# Reviewing nanobody designs against Laceyella FliJ

A phenylalanine stands out among the charged and polar side chains of one helix in FliJ, a flagellar protein from Laceyella. That helix and a second helical stretch form the site for the nanobody reviewed here. All structures are models, and every verdict on whether binding rises, falls or holds is computed rather than measured.

Target sequence: MFTHRFEQEILLIQRDIQDCERQIAFHQDEMQRAHRHGETEIERFHRQEQLRWERKLRECTRDLIQAEQRLELAKQEEAAFLARNSDARQAGRSRNTWS

Starting nanobody: EVQLQASGGGLVQAGGSLRLSCAASGSIFNGDNMAWYRQSPGKERELVAKSIGLITIYADSVKGRFTISNDAAKNTVDLQMNSLKPEDTAVYYCNARIPGGVGSPSAAEDVWGQGTQVTVSS

Computed backbone of the complex, before any changes:
Amino acid sequence: MFTHRFEQEILLIQRDIQDCERQIAFHQDEMQRAHRHGETEIERFHRQEQLRWERKLRECTRDLIQAEQRLELAKQEEAAFLARNSDARQAGRSRNTWS
Amino acid sequence: EVQLQASGGGLVQAGGSLRLSCAASGSIFNGDNMAWYRQSPGKERELVAKSIGLITIYADSVKGRFTISNDAAKNTVDLQMNSLKPEDTAVYYCNARIPGGVGSPSAAEDVWGQGTQVTVSS
């Protein structure tokens, strides 16, 4: 199975991205709440945490792009294999299907 | 699911000390937006101490007597209460503010522990 490990990797990275997005939204909301209450130190803390999670999100997004490229390569290898086996099947050889 | 369990309450004479502990189970990211509140009969719940990262905030009535501390590795927040007064008698609640769950309409949620009774006798 050419693609299964790559598809699993992508799902895990997508979960991490969702976690980052929730953390960013949380710290944005807490920052606004602290601002309304005049709590400058707490507001600064949440701004710094928001920035940290935004950096993590960029890292996860880069990792997703790389994982998608690996999956695309695996799909191309599978398609090439299937094309060779389709030609061999017309000459009396068995066909194998990969997914 | 995040759950909080408070412990350490009891009966103590005025001038005495107690240490409350709040243990978290489940996922609490960073464990660093936690607080203790208290409520006396017939009164609204009031903030006692709050810990956010390295920042601590105390109600004026407890400054110099109470100390909040958290341990992110143990997922606990503790309240050391010294020089207790009868006016400190209340049910004490721990609280965490955490990211809203998947599908939640809110970016932030409050989680509350069960209360623990503190009674300070004269």

Numbering runs sequentially along each chain, not by an antibody scheme. The phenylalanine is target F26, and its neighbours include R22, A25, D29, E30 and R33. The second stretch presents E41, I42, F45 and H46, with E39 in the adjoining loop. The binder's CDR3 lies along the first helix and its CDR2 on the second. Every swap is in the binder, and each design is built from the current lead, initially the starting nanobody.

## I55D and I98K

I55 in CDR2 rests on target E41 and I42, while I98 in CDR3 grazes F26. In this variant, the predicted bond with the target is far weaker than in the current lead. No reliable pose emerges. Both swaps put charge beside hydrophobic surface, and D55 may also repel E41.

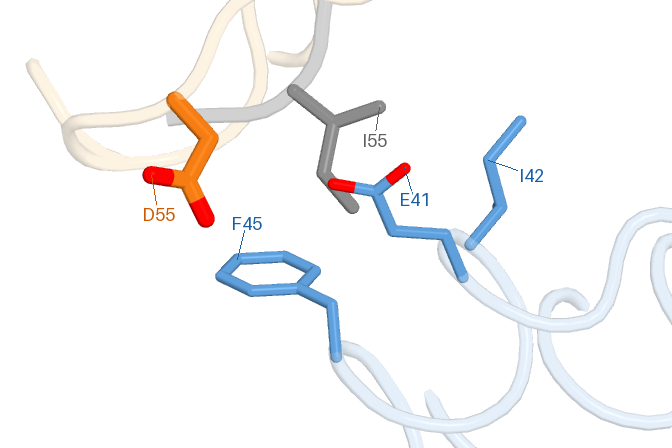
I55D near target E41, I42 and F45, with the old side chain gray, the new one orange and target residues blue. Dashes in these pictures mark polar contacts in a single prediction; some don't hold up in repeat predictions, and the text doesn't count them.

## N33Y and A107Y

N33 in CDR1 hydrogen-bonds to target E30, and A107 in CDR3 sits against target A25 and D29. The pair yields a binder expected to grip the target much less firmly than the current lead. Its placement is uncertain, perhaps because the rings need more room than the old side chains leave.

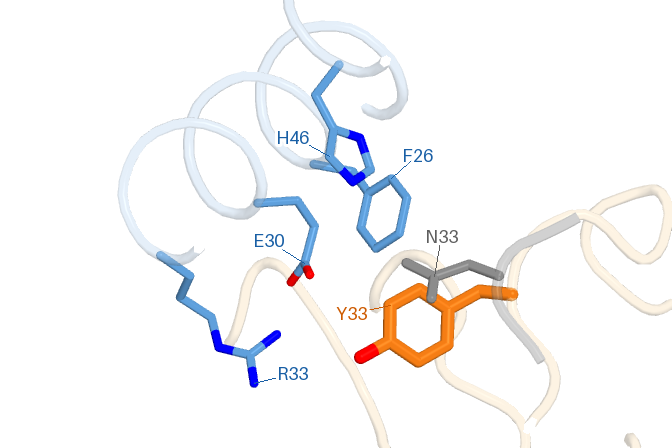
N33Y near target F26, E30, R33 and H46.

## F29Y and N33Y

Both swaps are in CDR1, where F29 brushes target Q23 and N33 bonds to target E30. With two tyrosines, the binder is predicted to bind less readily. Y29 finds no lasting contact, and Y33 trades the hydrogen bond for a faint touch on target H46. The milder loss suggests that A107Y contributes to the previous result.

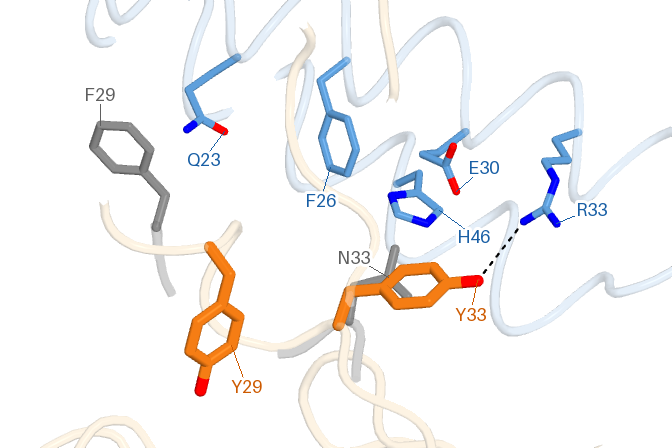
N33Y and F29Y with target Q23, F26, E30, R33 and H46.

## R97Y and I98W

R97 in CDR3 lies against target E30 and R33, forming a salt bridge with the glutamate despite the arginine's like charge. I98 skims F26. Engineered into the current lead, these swaps sharply loosen predicted binding. No dependable pose remains, plausibly because two large rings add bulk while removing the charge pair.

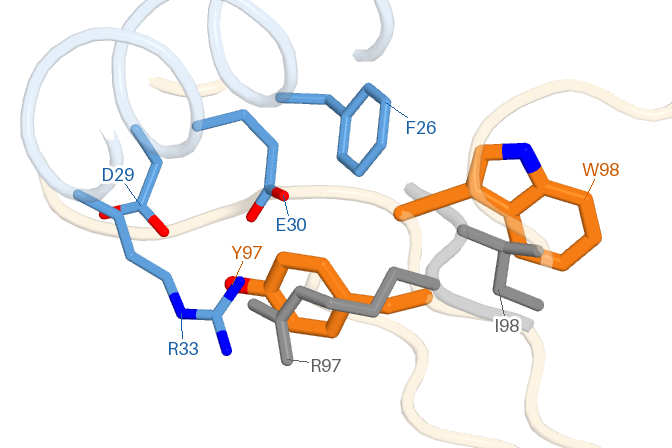
R97Y and I98W laid onto the earlier pose, with target F26, D29, E30 and R33.

## R97Q and A108I

R97 supplies the salt bridge to target E30, and A108, also in CDR3, leans on F26. Introducing these swaps greatly lowers computed affinity. The model cannot settle on a complex. Glutamine can hydrogen-bond but has no charge to offer E30, though the larger I108 may share the blame.

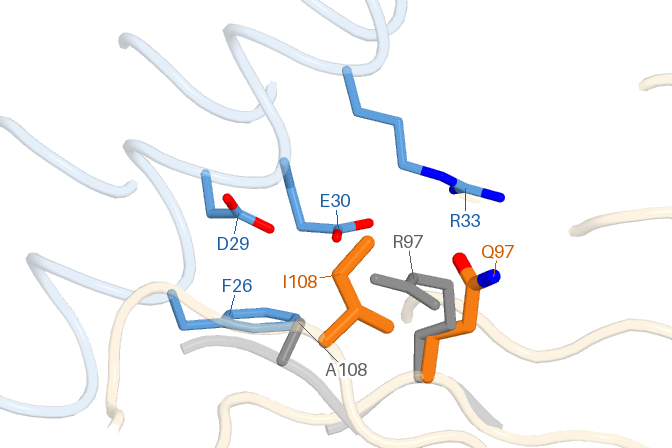
R97Q and A108I laid onto the earlier pose, with target F26, D29, E30 and R33.

## F29L, N30W, R97W and A108V

In CDR1, F29 grazes target Q23 and N30 has no regular partner. In CDR3, R97 pairs with target E30 and A108 meets F26. This variant's modelled bond is far weaker than the current lead's. With no trustworthy pose, the lost salt bridge is only one suspect among several.

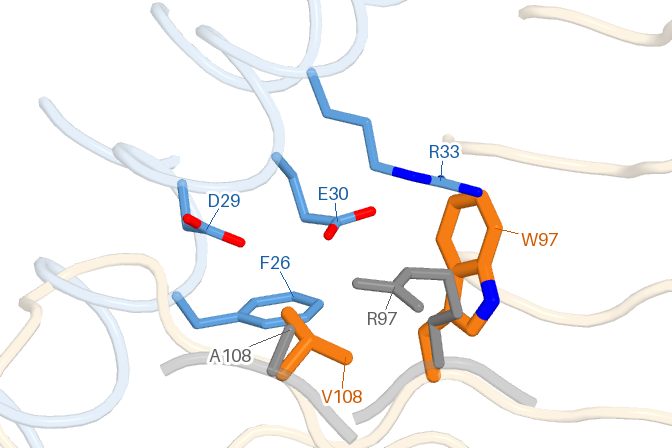
R97W and A108V laid onto the earlier pose, with target F26, D29, E30 and R33.

## F29S and R97S

Serines replace F29, at the edge of target Q23, and R97, the partner of target E30. The resulting binder is predicted to grip far less firmly, and its position is unresolved. Since a small residue at 97 fares as poorly as the rings, crowding alone seems an unlikely explanation.

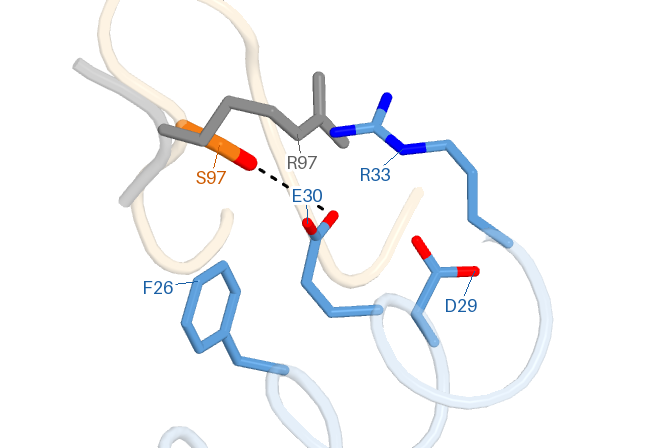
R97S near target F26, D29, E30 and R33.

## K50P, I52L, I98L and A108V

In CDR2, K50 sits near the like-charged target R33, and I52 rests on I42 and F45. I98 brushes target F26, and A108 presses against it. The binder is now expected to bind less readily.

P50 reaches target I42, L52 and L98 keep the old contacts, V108 adds target E30, and binder I57 gains E41. Binder N33, however, loses its hydrogen bond. That loss, or a proline straining the strand at 50, may outweigh the added packing.

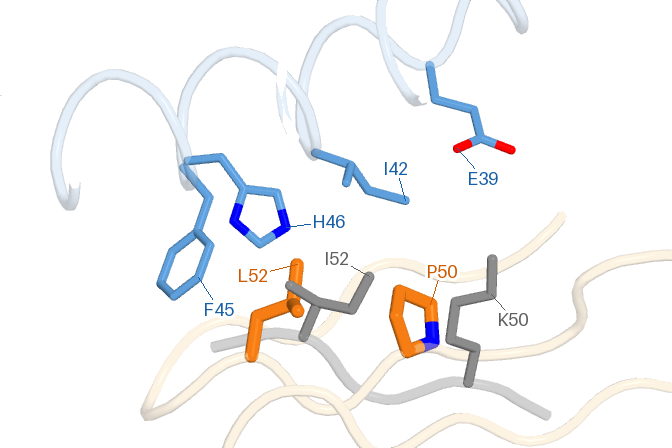
I52L and K50P with target E39, I42, F45 and H46.

## N33T and I52V

N33 hydrogen-bonds to target E30, and I52 covers target I42 and F45. Engineered into the current lead, these swaps tighten predicted binding, and this design becomes the current lead.

T33 only skims target E30 and H46, so the old hydrogen bond appears dispensable. V52 keeps both hydrophobic partners. Elsewhere, binder I57 reaches target E39, and R97 gains a salt bridge to target D29. The compact, branched side chains may let the binder seat better, although neither swap is tested alone.

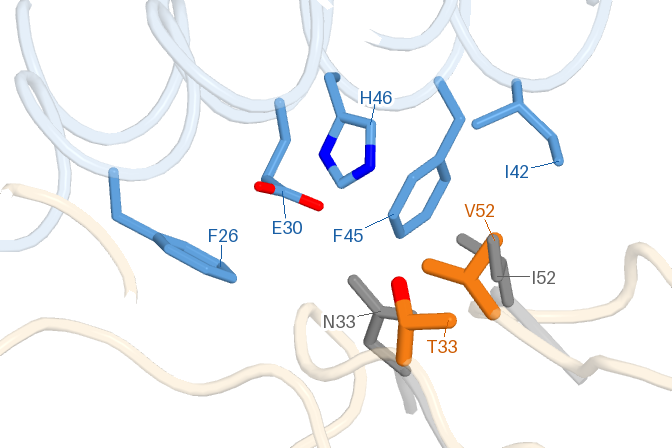
I52V and N33T with target F26, E30, I42, F45 and H46.

## L54R, I98V, V102P and A108V

L54 in CDR2 has no steady partner. In CDR3, I98 grazes target F26, V102 grazes R22, and A108 rests on F26. Introducing the four swaps raises computed affinity, and all are carried forward in the current lead.

P102 now lies against target R22, and V108 spans F26 and E30. R54 remains without a partner, V98 still only brushes F26, and R97 gives up its bridge to target D29. Closer packing and a proline-stiffened loop are plausible reasons, but the credit belongs to the set.

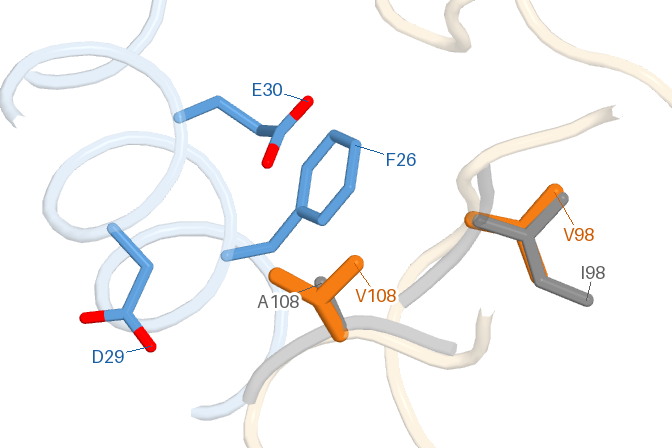
A108V and I98V with target F26, D29 and E30.

## K50Q, V52P, R97E and A107F

In the current lead, K50 forms a salt bridge with target E39 and R97 with target E30. V52 contacts I42 and F45, and A107 contacts A25. This variant's predicted bond is far weaker, with no credible pose. Both positive partners are gone, and E97 would probably repel E30.

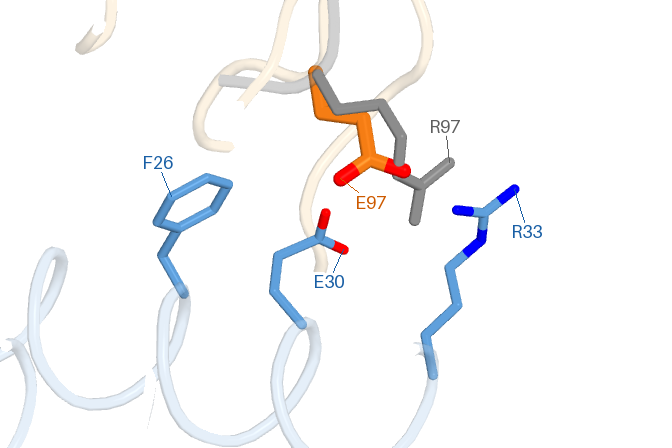
R97E laid onto the earlier pose, with target F26, E30 and R33.

## G53R, R97F, P102G and A107G

G53 in CDR2 skims target F45, while R97, P102 and A107 meet target E30, R22 and A25, respectively. These swaps yield a binder expected to grip much less firmly. No pose is convincing. Beyond the missing charge at 97, the glycines remove packing surface and may slacken CDR3.

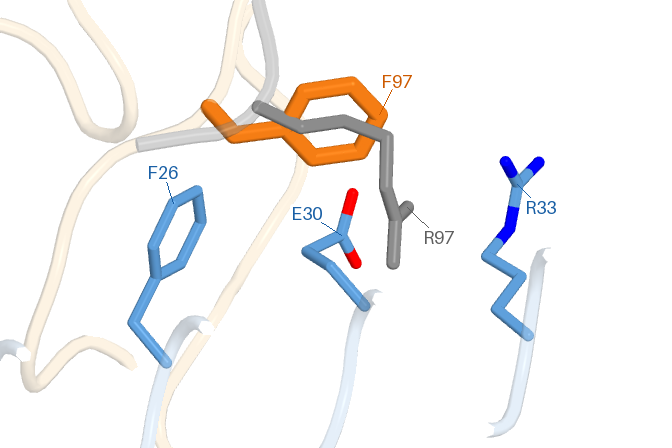
R97F laid onto the earlier pose, with target F26, E30 and R33.

## N30R, G53R, I55L and R97A

Binder N30 and G53 brush target F45, I55 covers E41, I42 and F45, and R97 bridges to target E30. The binder is now predicted to bind far less readily.

Binder R53 settles on target F45, but L55 loses it and R30 has no steady contact. A97 only grazes target F26, E30 and R33. Binder D110 gains a salt bridge with target R33, which apparently cannot make up for the losses.

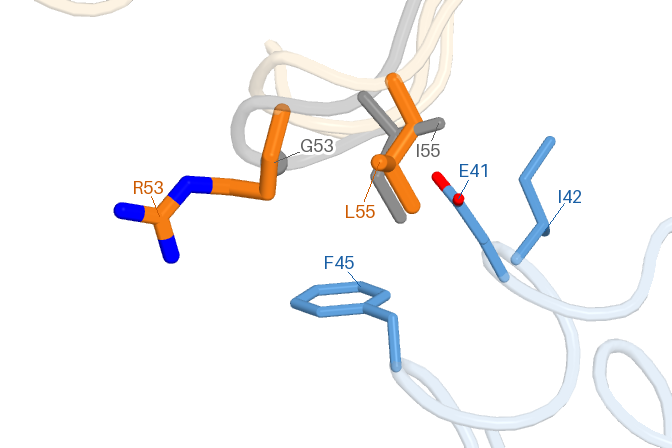
I55L and G53R with target E41, I42 and F45.

## I55P and R97K

I55 lies across target E41, I42 and F45, and R97 pairs with target E30. Engineered into the current lead, the swaps severely loosen modelled binding and leave the pose undetermined. Lysine keeps the charge but lacks arginine's flat, multi-donor tip. Proline could also distort CDR2, so the result does not prove lysine inadequate.

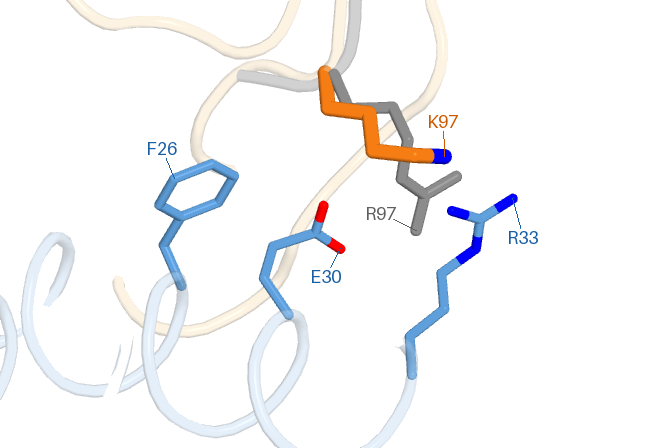
R97K laid onto the earlier pose, with target F26, E30 and R33.

## K50Q, P99Y, G100Y and V108Y

K50 pairs with target E39. In CDR3, P99 rests on target F26, G100 brushes R22, and V108 contacts F26 and E30. Introducing these swaps lowers predicted affinity.

The binder adopts a different pose. Q50 meets target W53, Y99 contacts and hydrogen-bonds to R22, Y108 keeps only F26, and Y100 has no stable partner. The rings may be too large for the original fit, and the E39 bridge is gone.

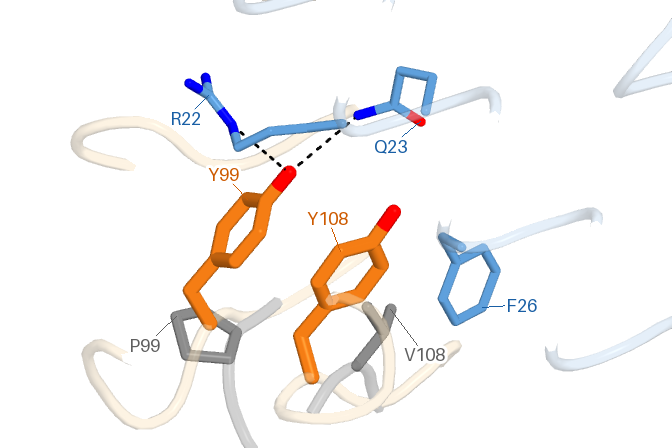
V108Y and P99Y with target R22, Q23 and F26, the old binder laid onto the new pose.

## G31D and G100E

G31 in CDR1 lightly touches target F26, H27, F45 and H46, and G100 skims R22. In this variant, the computed bond is far weaker than in the current lead, and no firm pose appears. Position 31 may lack room for a charged side chain, or the loops may need glycine's backbone freedom.

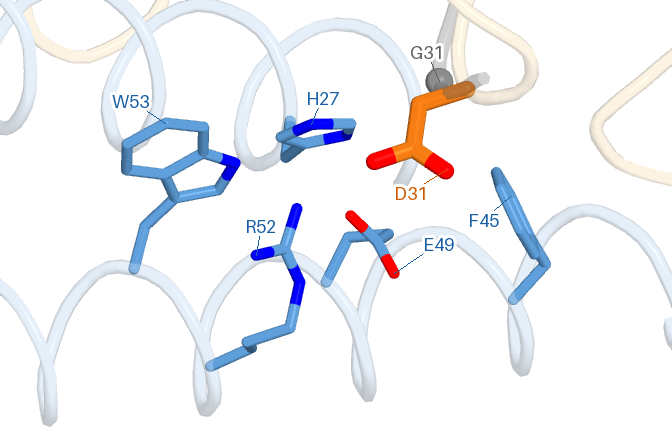
G31D laid onto the earlier pose, with target H27, F45, E49, R52 and W53.

## N30L, D32F, V52I and V108I

In CDR1, N30 grazes target F45 and D32 grazes F26. V52 sits on target I42 and F45, and V108 on F26 and E30. The swaps yield a binder predicted to grip far less firmly. Its pose is unreliable, so the cause is unclear, but added hydrophobic bulk may overfill the interface or reshape CDR1.

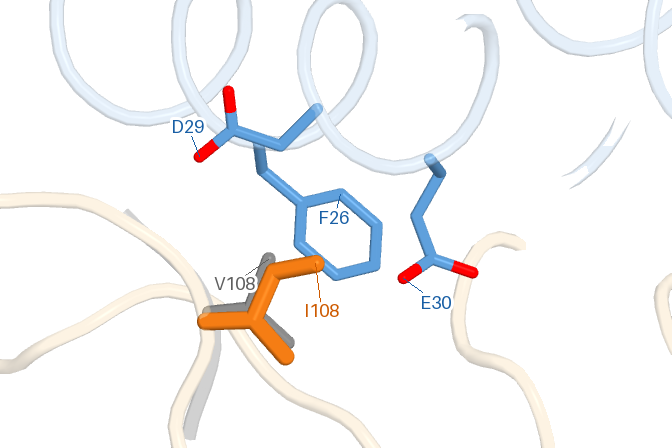
V108I near target F26, D29 and E30.

## R97N and A107S

R97 holds the salt bridge to target E30, and A107 touches A25. With both swapped, the binder is expected to bind much less readily, and it takes no clear position. Asparagine is short and neutral, which makes the lost bridge a likely cause.

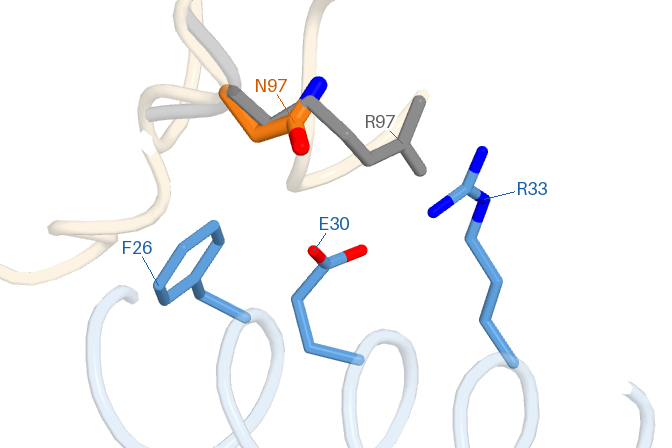
R97N laid onto the earlier pose, with target F26, E30 and R33.

## V52I, V98I, A107S and V108A

V52 contacts target I42 and F45, V98 brushes F26, A107 meets A25, and V108 spans F26 and E30. Engineered into the current lead, these swaps loosen predicted binding.

I52 adds target H46, I98 still only brushes F26, and S107 gains packing and a hydrogen bond with target D29, while A108 loses E30. Three swaps restore starting residues, so the result is consistent with some of those valines helping. The pose survives S107, which points to R97N in the previous design.

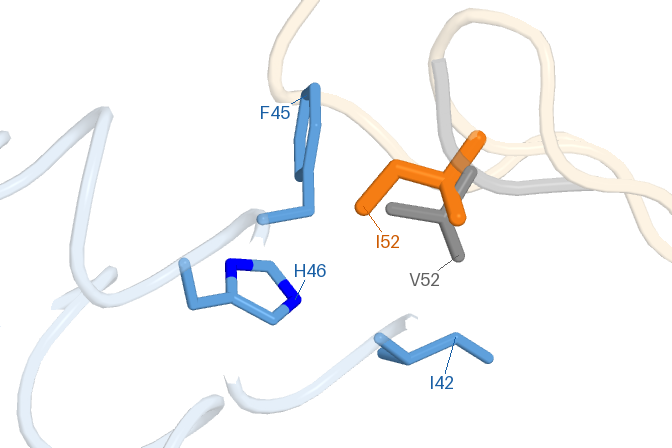
V52I near target I42, F45 and H46.

## What this target wants from a binder

The best design carries N33T, I52V, L54R, I98V, V102P and A108V. It is predicted to bind far better than the starting nanobody, with a confidently modelled interface.

Final nanobody: EVQLQASGGGLVQAGGSLRLSCAASGSIFNGDTMAWYRQSPGKERELVAKSVGRITIYADSVKGRFTISNDAAKNTVDLQMNSLKPEDTAVYYCNARVPGGPGSPSAVEDVWGQGTQVTVSS

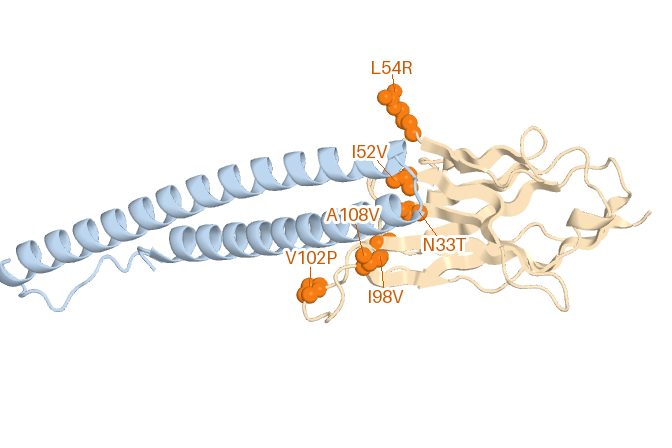
The final complex, with the target pale blue, the binder pale orange and side chains that differ from the start as orange spheres.

The predictions favor arginine at binder position 97, paired with target E30. Every design replacing it fares far worse, although each carries other swaps too. Lysine at 50 provides a further salt bridge, to target E39.

Around those charges, the models prefer modest hydrophobic side chains. In CDR2, V52, I55 and I57 share target I42, with V52 and I55 also covering F45. In CDR3, P99 and V108 meet target F26, P102 meets R22, and A107 fits against A25. Compact T33 and V98 sit at the margins, while the contacts show no role for R54.

The predictions discourage large rings at 33 and along CDR3, acids at 31, 55 or 100, and prolines at 50, 52 or 55, though all were tried only in combination. Extra contacts do not guarantee better predicted binding, and the models favor a close fit that keeps the E30 salt bridge intact.